Q: The target is a phage-related protein from Bacillaceae, and the starting design is a 63-residue minibinder.

Target: MPMKIAKLNKRITFQRKTRVQDNEGNWVEGYEDAFTVWGAIEGGGSMRNPEVTIAGALGIRAPRKITIRANKQLSHDMRAICDGRIFNVLDFSYAKNSKSYIEIICDEVGING

Starting design: SEEEMEDYIDEARFYITLSRKLIRIIREMKGLSPKKAKEAIKMLKESIKNFEKKIRIFKKILQ

Computed backbone of the complex, before any changes:
Amino acid sequence: MPMKIAKLNKRITFQRKTRVQDNEGNWVEGYEDAFTVWGAIEGGGSMRNPEVTIAGALGIRAPRKITIRANKQLSHDMRAICDGRIFNVLDFSYAKNSKSYIEIICDEVGING
Amino acid sequence: SEEEMEDYIDEARFYITLSRKLIRIIREMKGLSPKKAKEAIKMLKESIKNFEKKIRIFKKILQ
Repeated sequence: MPMKIAKLNKRITFQRKTRVQDNEGNWVEGYEDAFTVWGAIEGGGSMRNPEVTIAGALGIRAPRKITIRANKQLSHDMRAICDGRIFNVLDFSYAKNSKSYIEIICDEVGING
Repeated sequence: SEEEMEDYIDEARFYITLSRKLIRIIREMKGLSPKKAKEAIKMLKESIKNFEKKIRIFKKILQ
């Protein structure tokens, strides 16, 4: 069965959560770079769909799909950065019919703001 | 046109992927009523089936 994978033409940096000290010595949540890979970003079209409404009811306001080649460093506490856009990783799994690719569902930060 | 059908297939695949992962999220979410969870999962499963049918139709036309 032919599988269509979107072109992986976006340079995407994945960051993991860490703790950093601020100017006052308080420990606060921060992020550090984990790896940078080529990927595809899909979603945010104009089509109104019940899936987006259900996502919104679950607190996922701007669902996107990111596709990358399989990468063992990916984890659920990460976010992705691409061209100034920030994506919180929600879930990921291998693409159907291919263990070479991982599909990531994420929520884009700053949408509806 | 063939481009419009291919664009539809791509967008439909996004919604199928989103729906599958939403089902996983709902099943693991604490605090969600079991009745609302079952109803949402049923709607998401129906949506997947509908998009899969439309993809099959468009793929036949594009052959």

How does the binder sit?

A: All structures and binding outcomes here are computed predictions, not measurements. Binder helix 1 lays Phe14, Thr17, Leu18 and Lys21 across the target's strands, while its Asp10 and Arg24 form salt bridges with target Lys4 and Asp91. Binder Leu22, Ile26, Met29, Leu44 and Ser47 meet a target helix running from Glu51 to Leu58.

Q: Does p.Tyr15Asp make this binder stickier?

A: No, it is predicted to be about equally sticky, so the parent sequence, the best so far, stays. In helix 1, Tyr15 rests against target Met47, Asn49 and Glu51 and hydrogen-bonds to Met47's backbone. Aspartate loses Met47 and puts a like charge near Glu51, but a hydrogen bond to Asn49 may compensate.

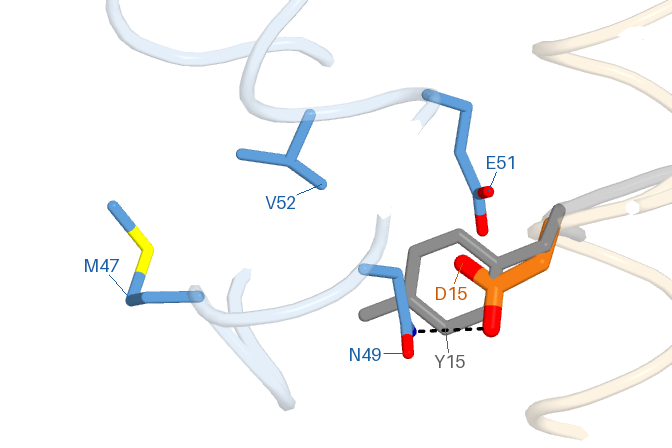
The p.Tyr15Asp site, with the old side chain gray, the new one orange, and target Met47, Asn49, Glu51 and Val52 blue. Each close-up shows one of several predicted models, with close polar atoms joined by dashes; the text goes by what most predictions agree on, which may be fewer bonds.

Q: Does p.Phe51Pro improve affinity?

A: No, predicted affinity drops. Phe51, in binder helix 2, only grazes target Asn49 and Glu51, and proline makes no lasting contact. Binder Ser19 gains a hydrogen bond to target Glu51, but proline, lacking a backbone amide hydrogen, probably disturbs the helix.

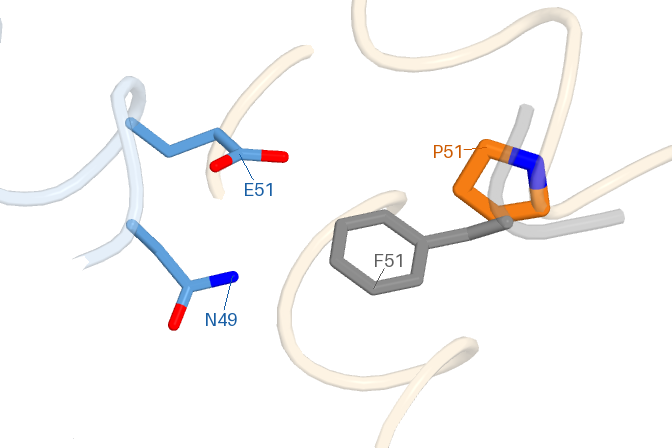
The p.Phe51Pro site with target Asn49 and Glu51.

Q: Does p.Ser19His give stronger binding than the parent sequence?

A: No, modelled binding weakens greatly. Ser19 in helix 1 just brushes target Glu51, and with histidine the binder cannot be placed reliably. There may be no room for a ring.

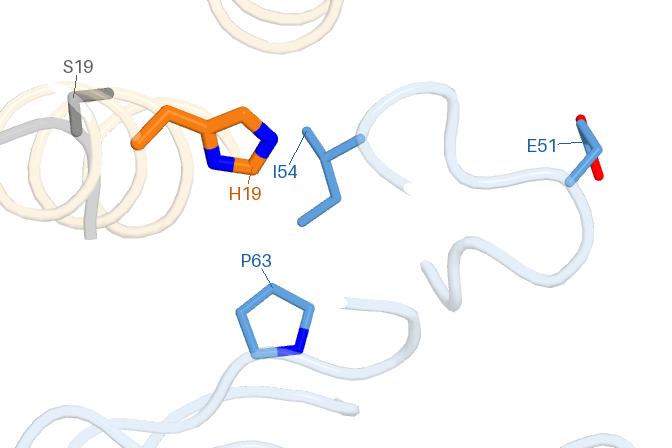
The p.Ser19His site with target Glu51, Ile54 and Pro63.

Q: Does p.Ser47Tyr help or harm binding?

A: It harms predicted binding badly. Ser47 in helix 2 touches and hydrogen-bonds to target Glu51, whereas the tyrosine design has no dependable pose. Its hydroxyl, carried on a bulky ring, probably cannot take the same place.

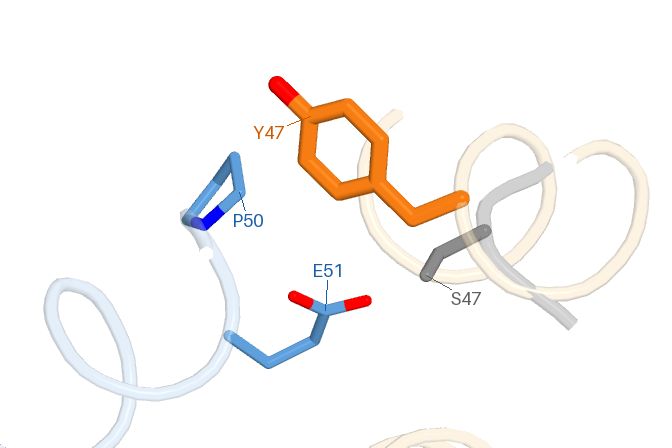
The p.Ser47Tyr site with target Pro50 and Glu51.

Q: Is the binder stickier with p.Leu18Ile?

A: No, it is predicted to be less sticky. Leu18 in helix 1 nestles among target Glu51, Pro63 and Ile105; with isoleucine, the binder's placement is uncertain. Both are hydrophobic and equal in size, so branching nearer the backbone may spoil the fit.

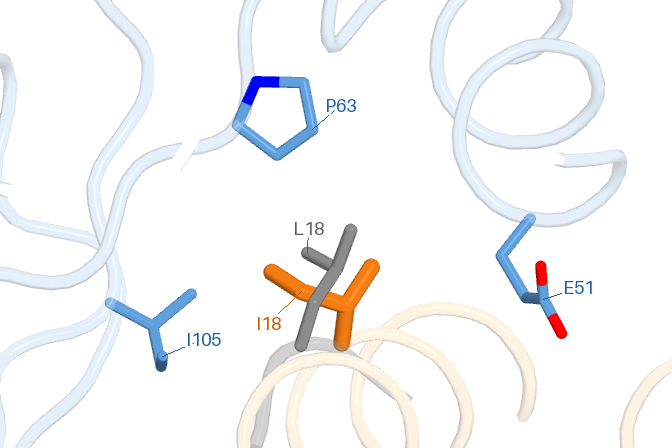
The p.Leu18Ile site with target Glu51, Pro63 and Ile105.

Q: Does affinity improve with p.Ser19Met?

A: No, computed affinity drops. Serine's slight contact with target Glu51 gives way to an unsettled pose. Together with histidine, this suggests the position needs a small side chain.

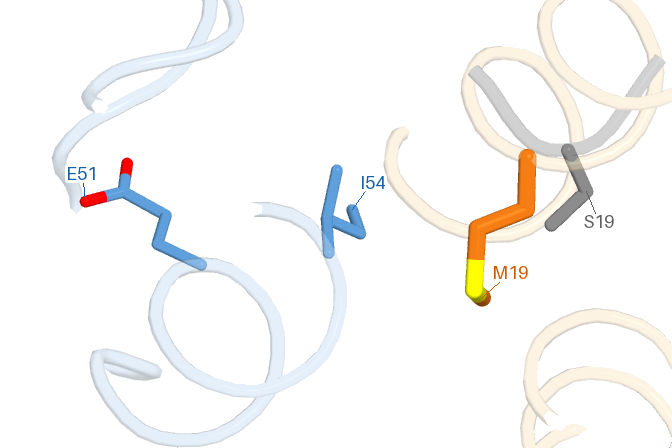
The p.Ser19Met site with target Glu51 and Ile54.

Q: Does p.Phe14Leu strengthen binding?

A: No, predicted binding weakens. Phe14 in helix 1 covers target Gly43, Pro63, Arg64 and Lys65, while the leucine design finds no convincing position. A flat ring probably suits the surface beside glycine better.

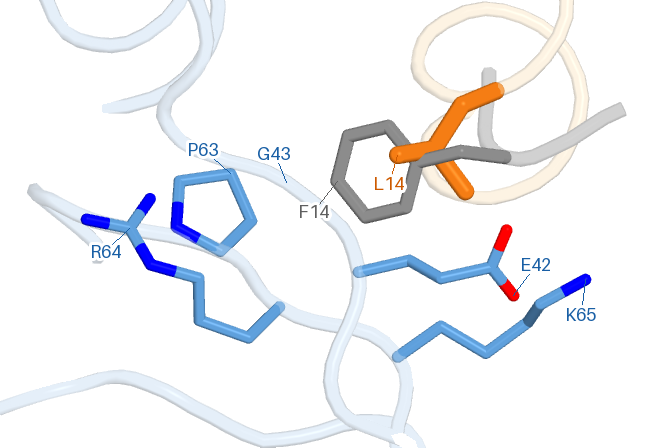
The p.Phe14Leu site with target Glu42, Gly43, Pro63, Arg64 and Lys65.

Q: Tell me whether p.Ala40Phe helps or harms.

A: It helps predicted binding, and this design becomes the parent sequence. Ala40 in helix 2 scarcely reaches target Ile54. Phenylalanine lies against Ile54, Ala57 and Leu58, plausibly burying more of the target helix's hydrophobic face.

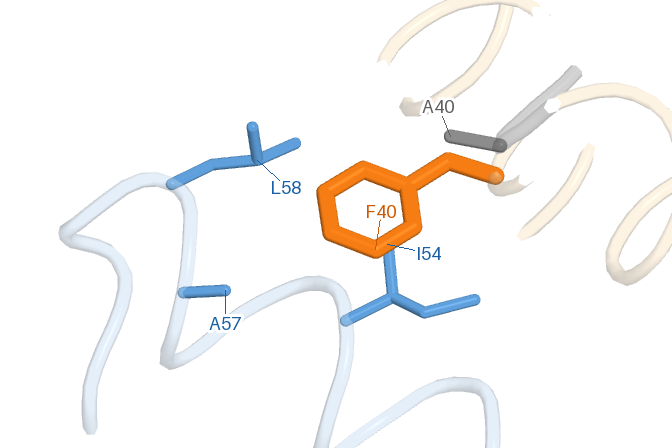
The p.Ala40Phe site with target Ile54, Ala57 and Leu58.

Q: Does p.Phe14Leu make this new parent sequence stickier?

A: No, it is modelled as far less sticky. Binder Phe14 here touches target Glu42 as well as its earlier partners, and leucine again leaves the pose in doubt. Binder Phe40 apparently cannot make up for losing this ring.

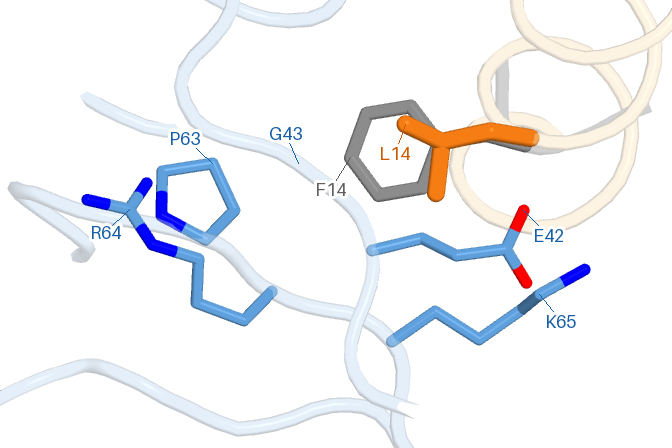
The p.Phe14Leu site with target Glu42, Gly43, Pro63, Arg64 and Lys65.

Q: Does p.Glu52Trp raise affinity?

A: No, predicted affinity falls sharply. Glu52 in helix 2 only skims target Lys96, and the tryptophan design has no reliable placement. A negative charge gives way to a large aromatic group, but so faint a contact does not explain the loss.

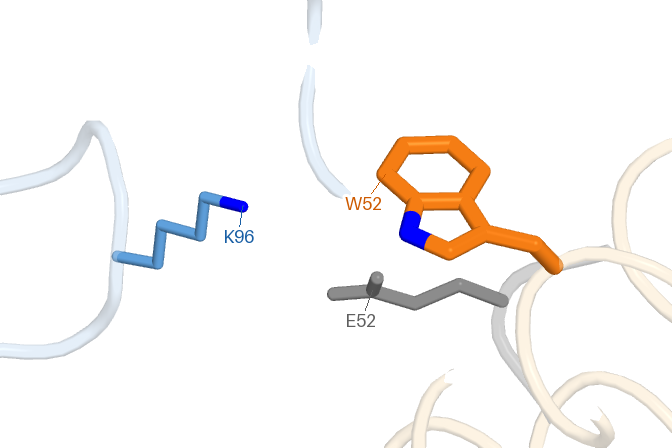
The p.Glu52Trp variant laid onto the parent sequence's pose, with target Lys96.

Q: Does p.Phe51Lys bring stronger binding?

A: No, computed binding roughly matches the parent sequence, which stays. Where phenylalanine hardly engages, lysine hydrogen-bonds to target Asn49 and forms a salt bridge with target Glu51. Binder Tyr15 and Ser19 gain contacts too, while binder Ser47 stops packing against Glu51. These contacts do not explain the lack of gain.

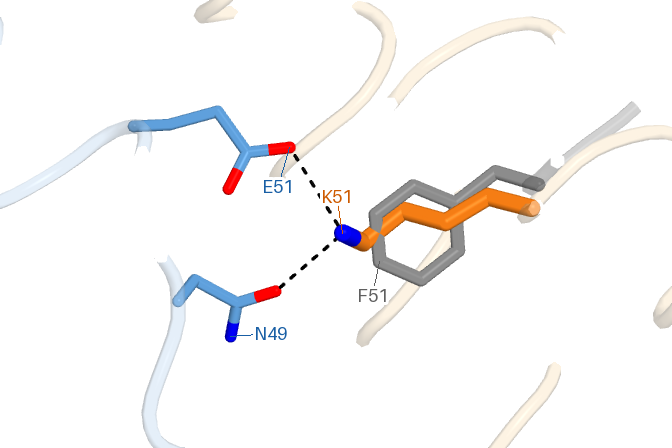
The p.Phe51Lys site with target Asn49 and Glu51.

Q: Is p.Lys21Val helpful or harmful?

A: Helpful, by prediction, and it joins Phe40 in the parent sequence. Lys21 in helix 1 leans on target Asp91 and Ile105 and hydrogen-bonds to target Ser93. Valine keeps the packing without that bond, so a compact hydrophobic group may suit this spot. Elsewhere, binder Asp10 settles against target Lys4, and binder Phe14 leaves target Glu42.

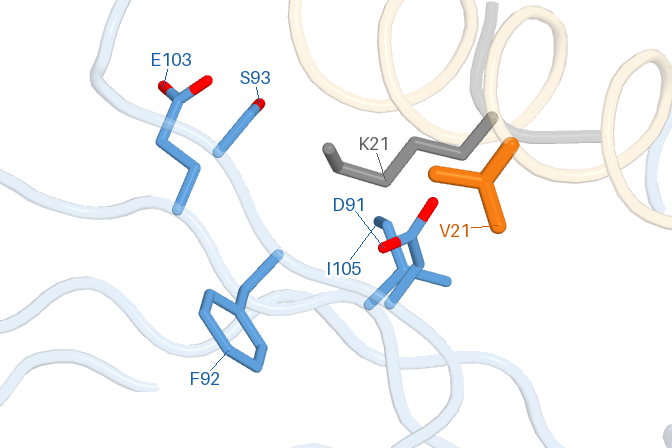
The p.Lys21Val site with target Asp91, Phe92, Ser93, Glu103 and Ile105.

Q: Does p.Phe40Leu make the binder stickier?

A: No, it is expected to be less sticky. Leucine keeps target Ile54 but loses Ala57 and Leu58, suggesting it is too small to span the patch. Binder Asp10 and Leu44 also lose their packing against target Lys4 and Glu51, respectively.

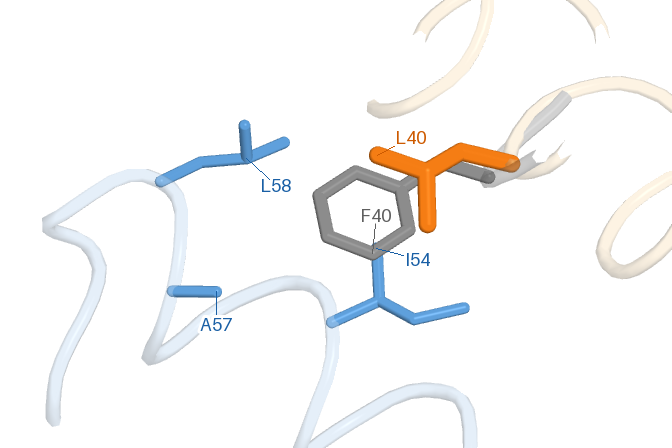
The p.Phe40Leu site with target Ile54, Ala57 and Leu58.

Q: Is affinity improved by p.Lys59Glu?

A: No, predicted affinity is steady, and the parent sequence stays. Neither residue, late in helix 2, holds a target contact, which may be why reversing the charge is tolerated, although binder Leu18 loses contact with target Glu51.

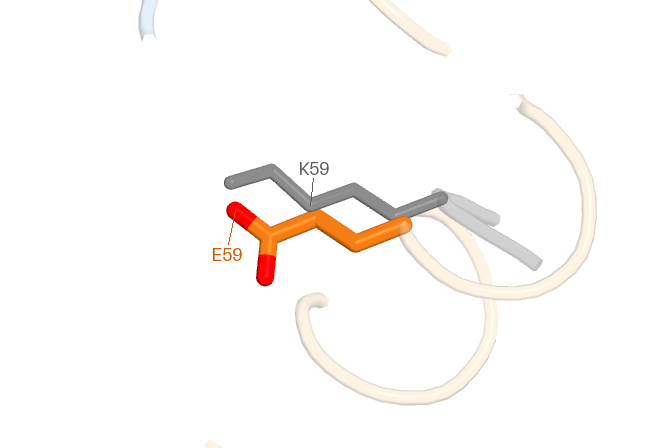
The p.Lys59Glu site, with no target residue near enough to draw.

Q: Does p.Glu6Pro bind more strongly than the parent sequence?

A: No, modelled binding is about the same, and the mutation is not kept. Neither residue engages the target, though binder Asp10 loses its packing against target Lys4. Proline is probably tolerated because it lies near the start of helix 1.

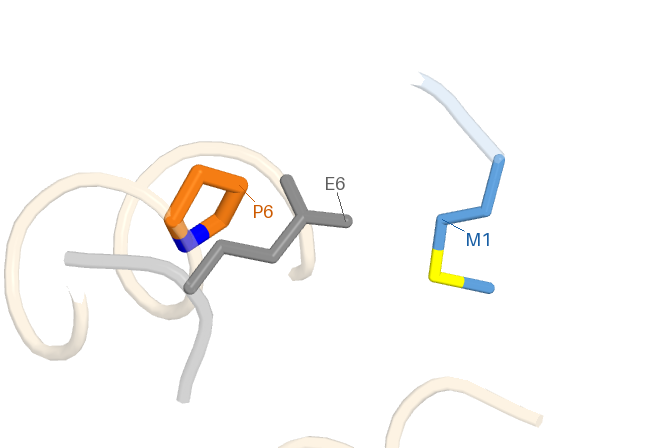
The p.Glu6Pro site with target Met1.

Q: Does p.Leu44Phe help or harm?

A: It harms predicted binding greatly. Both side chains reach from helix 2 to target Glu51 and Ile54, but other contacts shift. Binder Glu11 and Tyr15 pick up target Met47, while binder Asp10, Tyr15 and Phe40 lose packing against target Lys4, Glu51 and Ala57, respectively. The ring may wedge the binder out of position.

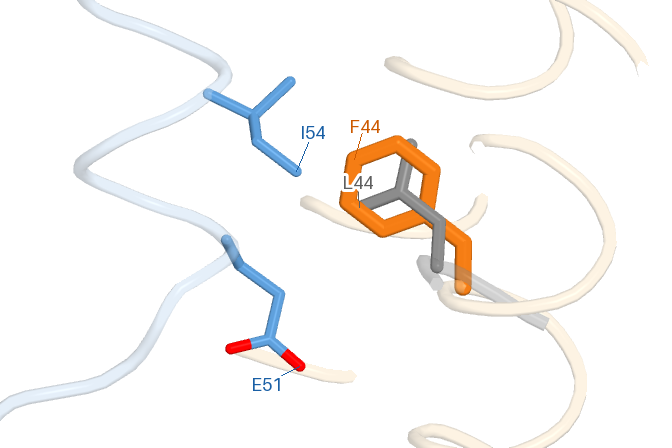
The p.Leu44Phe site with target Glu51 and Ile54.

Q: Does p.Phe51Arg make the binder stickier?

A: Yes, it is predicted to be stickier, and it is carried forward. Arginine replaces glancing contacts with a hydrogen bond to target Asn49 and a salt bridge to target Glu51. Lysine makes those too, without benefit, so arginine's longer reach and broader charged group may matter, though the parent sequences also differ.

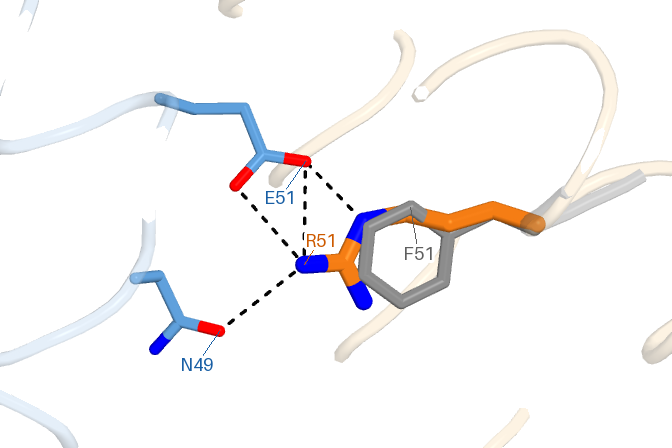
The p.Phe51Arg site with target Asn49 and Glu51.

Q: Which design is best overall?

A: The one combining p.Lys21Val, p.Ala40Phe and p.Phe51Arg. It is predicted to bind far better than the start, with a confidently modelled interface.

Final design: SEEEMEDYIDEARFYITLSRVLIRIIREMKGLSPKKAKEFIKMLKESIKNREKKIRIFKKILQ

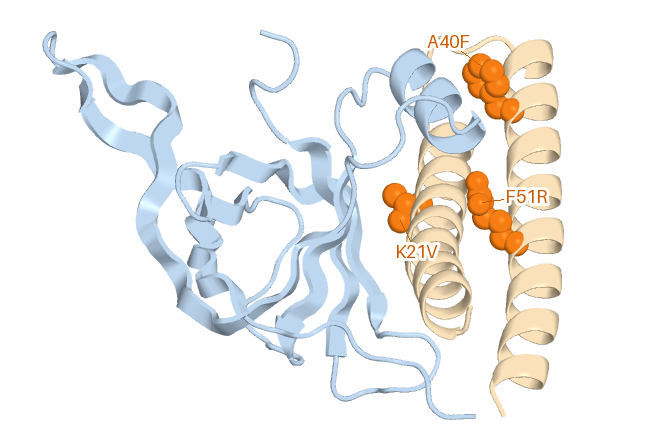
The final complex, with the target pale blue, the binder pale orange and side chains that differ from the start as orange spheres.

Q: What does this target want from a binder?

A: The predictions favor hydrophobic cover on two surfaces. On the target's strands, that means aromatic Phe14, leucine's particular shape at 18 and compact Val21. On the target's helix, it means a broad ring at binder position 40 and leucine rather than phenylalanine at 44, alongside binder Leu22, Ile26, Met29 and Met43.

Around target Glu51, they favor small serines at binder positions 19 and 47 and arginine at 51. The salt bridges from binder Asp10 and Arg24 persist, though no mutation tests them. The predictions argue against bulk at binder positions 19, 44 and 47, leucine at 14 or 40, proline at 51 and tryptophan at 52.